A phenylalanine, the last of three in a row along a strand, marked the binding site on the MPN domain of UPF0758 protein Ping_0056 from Psychromonas ingrahamii. Facing it was a 69-residue minibinder. All structures and binding changes described here were computed predictions, not measurements.

Target sequence: ALTSAAQTKAFLIAKMHNLPYEVFAAILLDTQHRIIRFHEFFFGSIDCATVHPRIIAQKVLSENAAAIILVHNHPSGDPSASEADKMITQKIVSALQLIDVRVLDHLVVGHKKCTSFAENGWI

Starting binder: MSRAERHRIARAIAEEYFDRRRRHRALEDARFEPEIEEDPDGVLVLYEIDGNEVDLLVDDRRLRRRAAQ

The binder's third strand lay along the target's H39 to F43 stretch. Its L56 rested on that phenylalanine, target F43, its L57 met target F42 and H52, and its E53 formed salt bridges with target R37 and K59. The first helix covered target L19 and Y21, with binder R21 pairing with target E40. From a loop, binder D39 and D41 paired with target R54.

## Step 1: D41P/L57I

The D41P/L57I variant was predicted to lose affinity relative to the starting design. Binder D41 had touched target H52 and paired with R54, while binder L57 had leaned on target F42 and H52. The variant could not be placed reliably. Proline removed a charge and isoleucine moved a branch toward the backbone, so either swap could have been responsible.

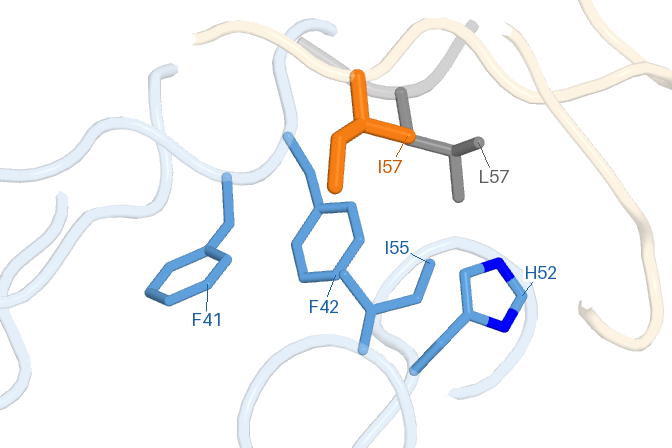
L57I is shown near target F41, F42, H52 and I55, with the old side chain gray, the new one orange and target residues blue. In every panel, a dashed line is a polar contact in that particular model; the text follows the consensus of the predictions, so the two can differ.

## Step 2: L57S

With L57S in place, the modelled binder underperformed the running best. No dependable pose emerged. Small, polar serine probably could not replace leucine's hydrophobic contact with target F42 and H52.

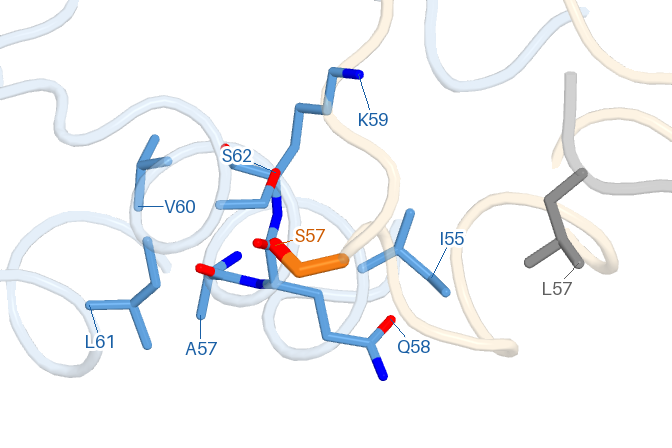
L57S is laid onto the earlier pose, near target I55, Q58 and K59.

## Step 3: R21W/R61V

Once R21W/R61V was made, the predicted interaction was undermined. Binder R21 had lain against target L19 and paired with E40, whereas binder R61, in the second helix, had only grazed target D47, A49 and T50. The new pose was uncertain. Losing the salt bridge was a plausible cost, but the swaps were not separated.

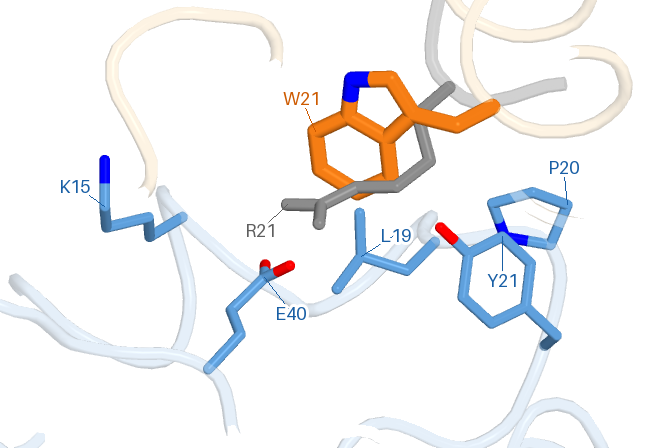
R21W is shown with target L19, Y21 and E40.

## Step 4: L56H/R61Y

According to the structural model, L56H/R61Y decreased binding. The variant had no trustworthy placement. Polar histidine may have suited target F43 less than leucine had, although the loss of binder R61 could also have mattered.

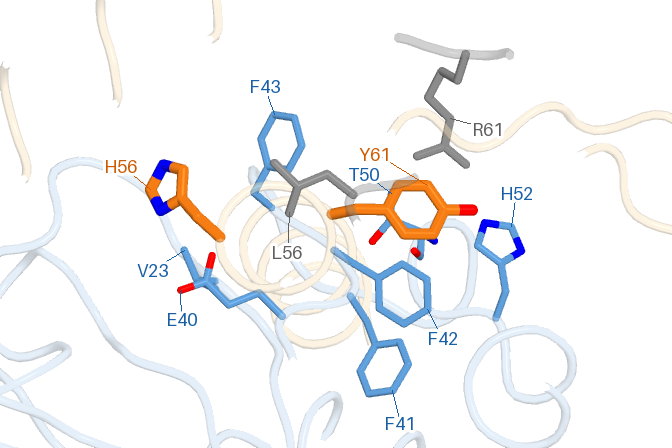
L56H/R61Y is overlaid on the earlier pose, near target F42, F43, T50 and H52.

## Step 5: R61L

The R61L mutant was expected to bind less avidly than the running best. Its pose was unresolved, and arginine's glancing contacts with target D47, A49 and T50 did not explain the loss. Replacing binder R61 may therefore have contributed in steps 3 and 4 too.

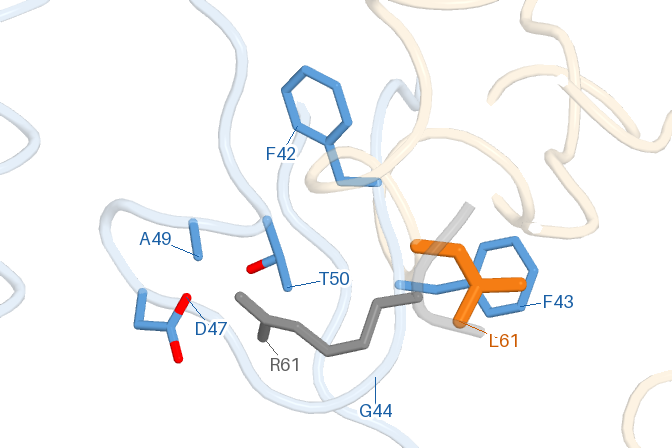
R61L is laid onto the earlier pose, near target D47, A49 and T50.

## Step 6: Y17M

The Y17M variant gained predicted affinity and became the running best. In the first helix, methionine kept tyrosine's packing against target Y21 and F43 and added a backbone hydrogen bond to target Y21. Binder R20 and H24 gained hydrogen bonds to the target backbone at P20 and N18, respectively, while binder R62 lost its bond to the backbone of target F43. A slimmer, flexible side chain may have let the helix settle better.

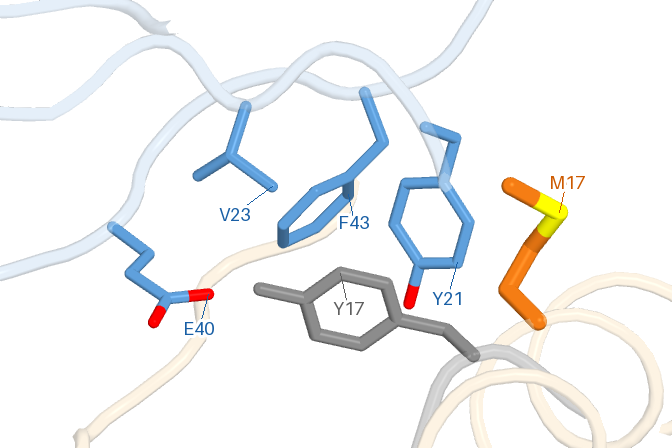
Y17M is shown with target Y21, V23, E40 and F43.

## Step 7: D55S/L56W

With D55S/L56W in place, the binder was predicted to outbind the running best by a wide margin, and both swaps were kept. In the third strand, serine retained aspartate's hydrogen bond to target H39 and backbone pairing with target E40, trading packing against H39 for a backbone hydrogen bond to it. Tryptophan took over the contact with target F43, and binder L57 reached target I55.

A broader ring probably covered the phenylalanine better, and neutral serine may have fitted more easily near target E40. Neither swap could be credited alone.

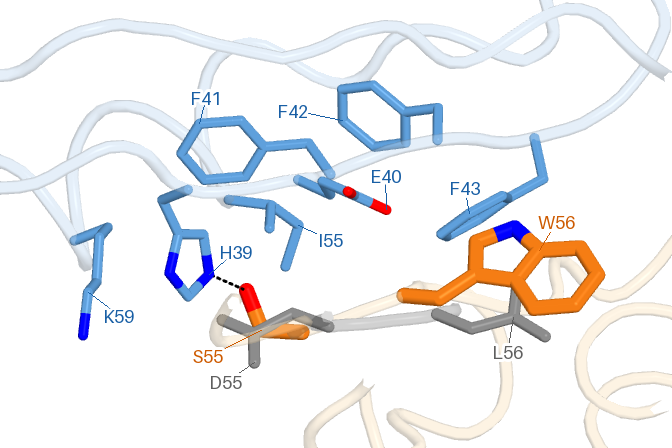
D55S/L56W is shown with target H39, E40, F43 and I55.

## Step 8: D59S

Once D59S was made, the computed interaction weakened. Binder D59, in the third strand, had brushed target A49, T50 and H52, while serine held no lasting contact. The carboxylate may have offered the histidine a polar partner that shorter serine could not supply.

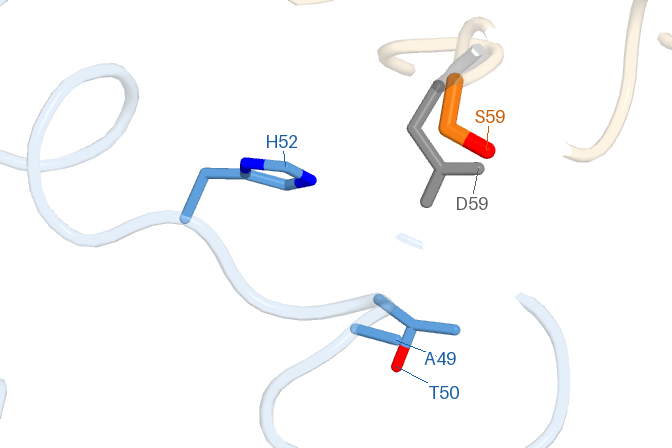
D59S is shown with target A49, T50 and H52.

## Step 9: M17V/S55K

In the structural model, M17V/S55K sharply decreased binding. Binder M17 had engaged target Y21, and binder S55 had bonded to target H39 and E40. No reliable pose remained. Valine is short and a poor helix former, and lysine may have crowded the paired strands, but their effects could not be told apart.

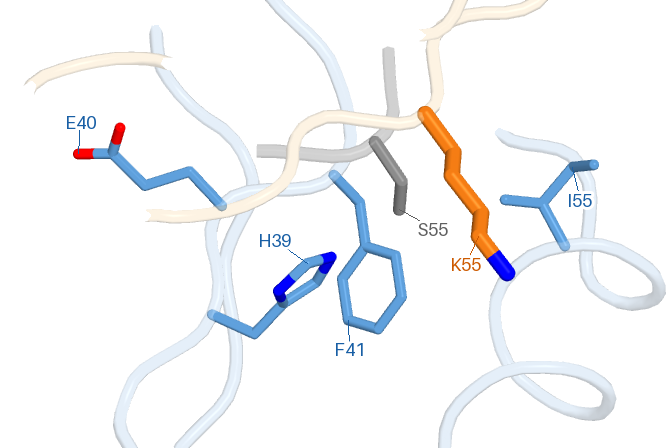
S55K is shown with target H39, E40, F41 and I55.

## Step 10: A26G/E38D

The A26G/E38D mutant was expected to bind more avidly than the running best, and replaced it. Neither binder position, 26 in a loop or 38 in the first strand, touched the target steadily before or after. However, binder H24 gained a hydrogen bond to target N18 and packing against N18 and L19. The benefit seemed indirect, perhaps a small adjustment of the helix, with neither swap isolated.

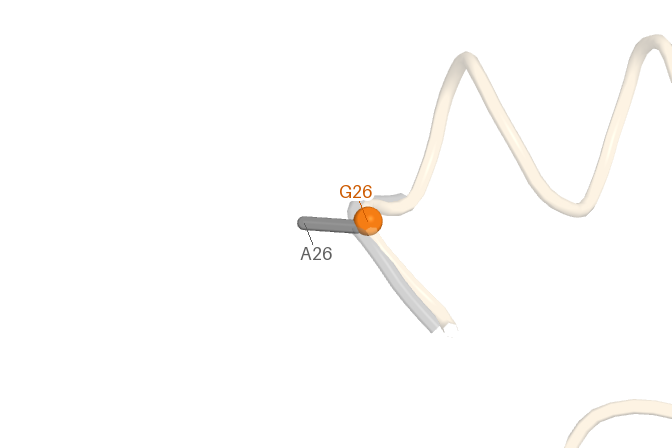
A26G is shown, with no target residue close enough to draw.

## Step 11: R21Y

The R21Y variant suffered a large loss of predicted affinity. The new tyrosine still lay against target L19 and Y21 and added a backbone hydrogen bond to the latter, but the salt bridge to target E40 vanished. Binder N52 also lost its hydrogen bond to target E40, among other shifts. Ring packing apparently could not substitute for positive charge here, consistent with step 3.

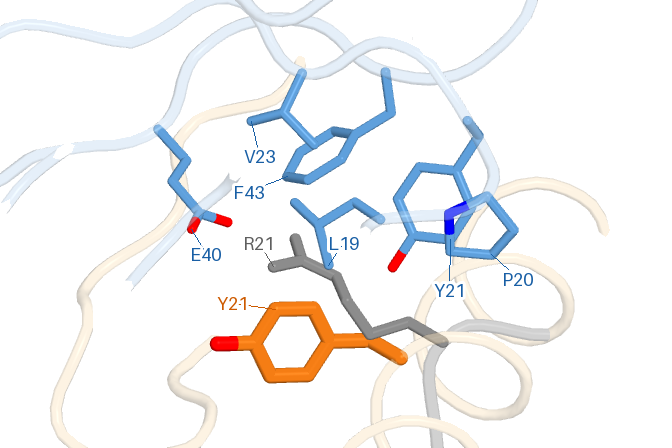
R21Y is shown with target L19, Y21 and E40.

## Step 12: E53H/L57Y

With E53H/L57Y in place, the modelled binder fell far short of the running best. Binder E53 had paired with target R37 and K59, and binder L57 had nestled against target H52 and I55. The variant's placement was uncertain. Lost charge, an oversized ring or both could have explained the drop.

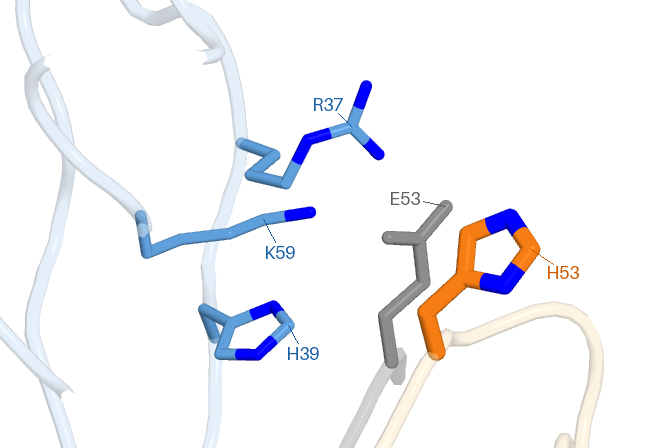
E53H is overlaid on the earlier pose, near target R37, H39 and K59.

## Step 13: E53W

Once E53W was made, the predicted interaction was severely undermined. No credible pose was found. This lone swap suggested that glutamate's salt bridges to target R37 and K59 outweighed any repulsion from nearby target E63, though tryptophan's bulk may also have hurt.

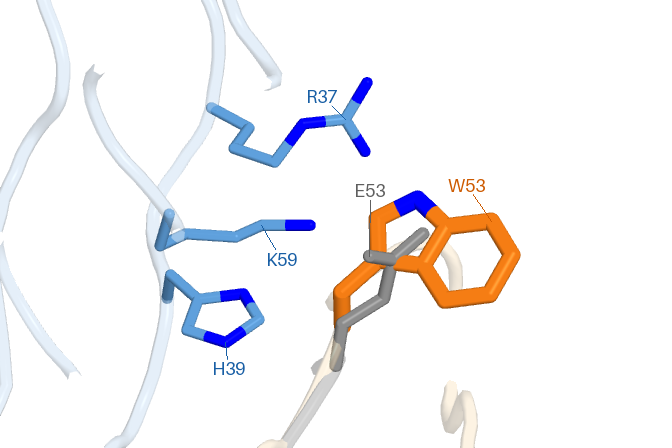
E53W is shown with target R37, H39 and K59.

## Step 14: Y47F/R64L

According to the model, Y47F/R64L left binding essentially unaffected, and it was not kept. In the second strand, phenylalanine rested against target F43, which tyrosine had only skimmed. Binder position 64, in the second helix, stayed off the interface. The added packing brought no evident net benefit.

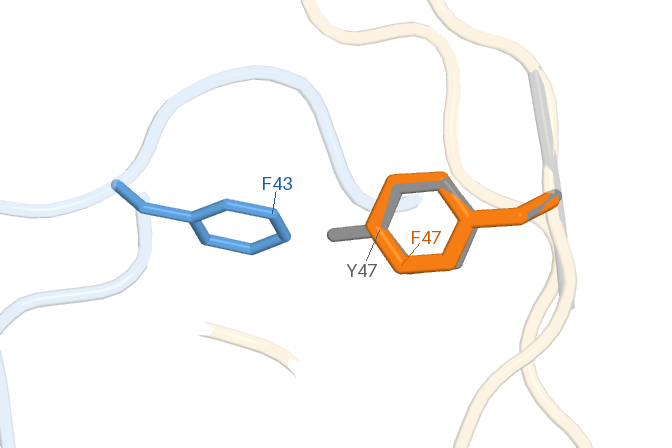
Y47F is shown with target F43.

## Step 15: I49D/E53W

The I49D/E53W mutant was expected to bind far less avidly than the running best. Tryptophan kept the backbone pairing with target E40 and lay against target R37 and H39, but glutamate's salt bridges were gone. In the second strand, aspartate put negative charge beside target E40, which isoleucine had scarcely reached. That repulsion was a possible extra cost, but E53W alone had already brought a large loss.

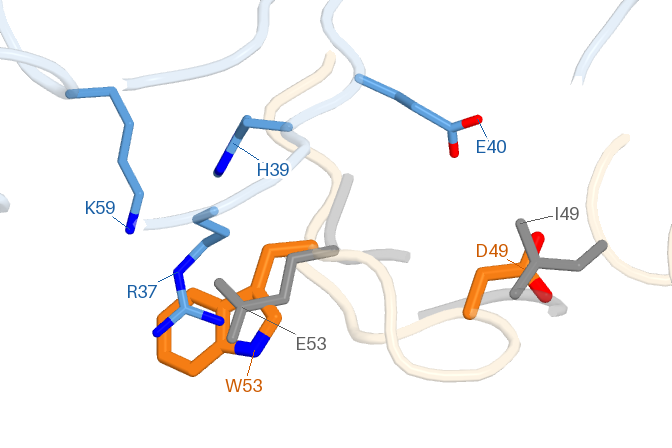
I49D/E53W is shown with target R37, H39, E40 and K59.

## Step 16: E48R

The E48R variant kept about the same predicted affinity and was not carried forward. Neither side chain at this second-strand position held a target contact. Binder R21 lost packing against target Y21, and binder D59 lost a hydrogen bond it had by then formed with target H52, with little apparent consequence.

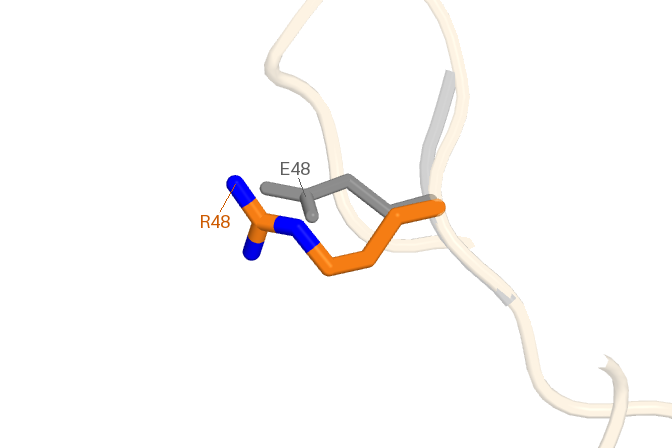
E48R is shown, with no target residue near enough to draw.

## Step 17: H24Y/D59P

With H24Y/D59P in place, the binder was predicted to underperform the running best. Tyrosine reproduced histidine's hydrogen bond to target N18 and its packing along N18, L19 and P20. Proline gave up aspartate's hydrogen bond and packing with target H52. Together with step 8, this cast suspicion on D59P without clearing H24Y.

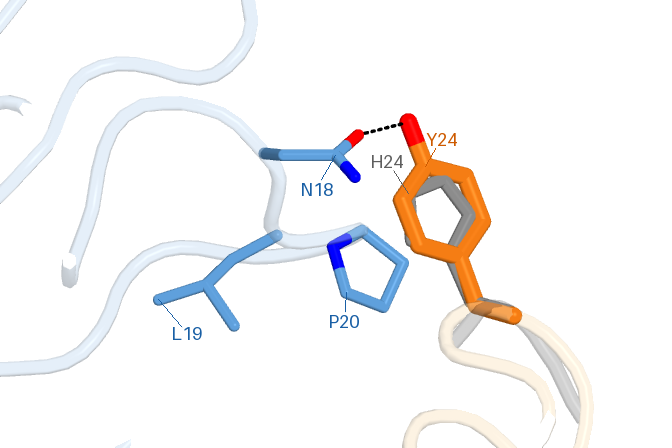
H24Y is shown with target N18, L19 and P20.

## Step 18: E28P

Once E28P was made, the computed interaction stayed much as in the running best, which remained in place. This binder loop position had no stable target contact with either residue and seemed to tolerate proline's rigidity.

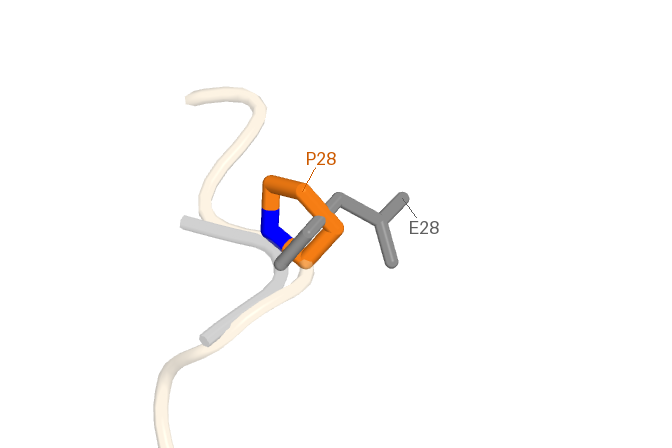
E28P is shown, with no target residue within drawing range.

## What the target favored

The overall best design came from step 10 and carried Y17M/A26G/E38D/D55S/L56W. It was predicted to bind far better than the start, with a confidently modelled interface.

Final binder: MSRAERHRIARAIAEEMFDRRRRHRGLEDARFEPEIEDDPDGVLVLYEIDGNEVSWLVDDRRLRRRAAQ

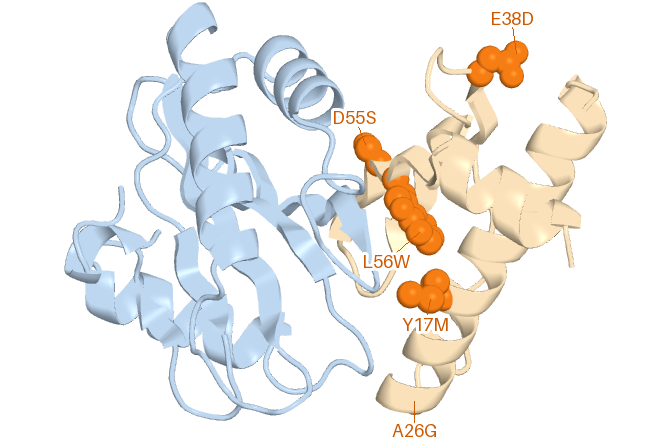
The final complex is shown with the target pale blue, the binder pale orange and side chains changed from the start as orange spheres.

The predictions favored a binder strand paired backbone to backbone with target E40, its side chains matched to their neighbors. Along that strand, they favored glutamate at 53 for target R37 and K59, leucine at 57 for target H52 and I55, and aspartate at 59 for target H52. Small, polar serine at 55 and broad, aromatic tryptophan at 56, facing target H39 and F43, together gave the largest predicted gain.

On the binder's first helix, the predictions favored flexible, hydrophobic methionine at 17 against target Y21 and F43, and arginine at 21 for target E40. Binder H24 covered the target's N18 to P20 loop, and binder D39 and D41 paired with target R54, though none was tested alone.

The predictions argued against trading charged partners at binder 21 or 53 for aromatic rings, shrinking 57 or 59 to serine, or replacing R61 despite its faint contacts. Swaps away from the interface were mostly neutral, although A26G/E38D suggested that they could help indirectly.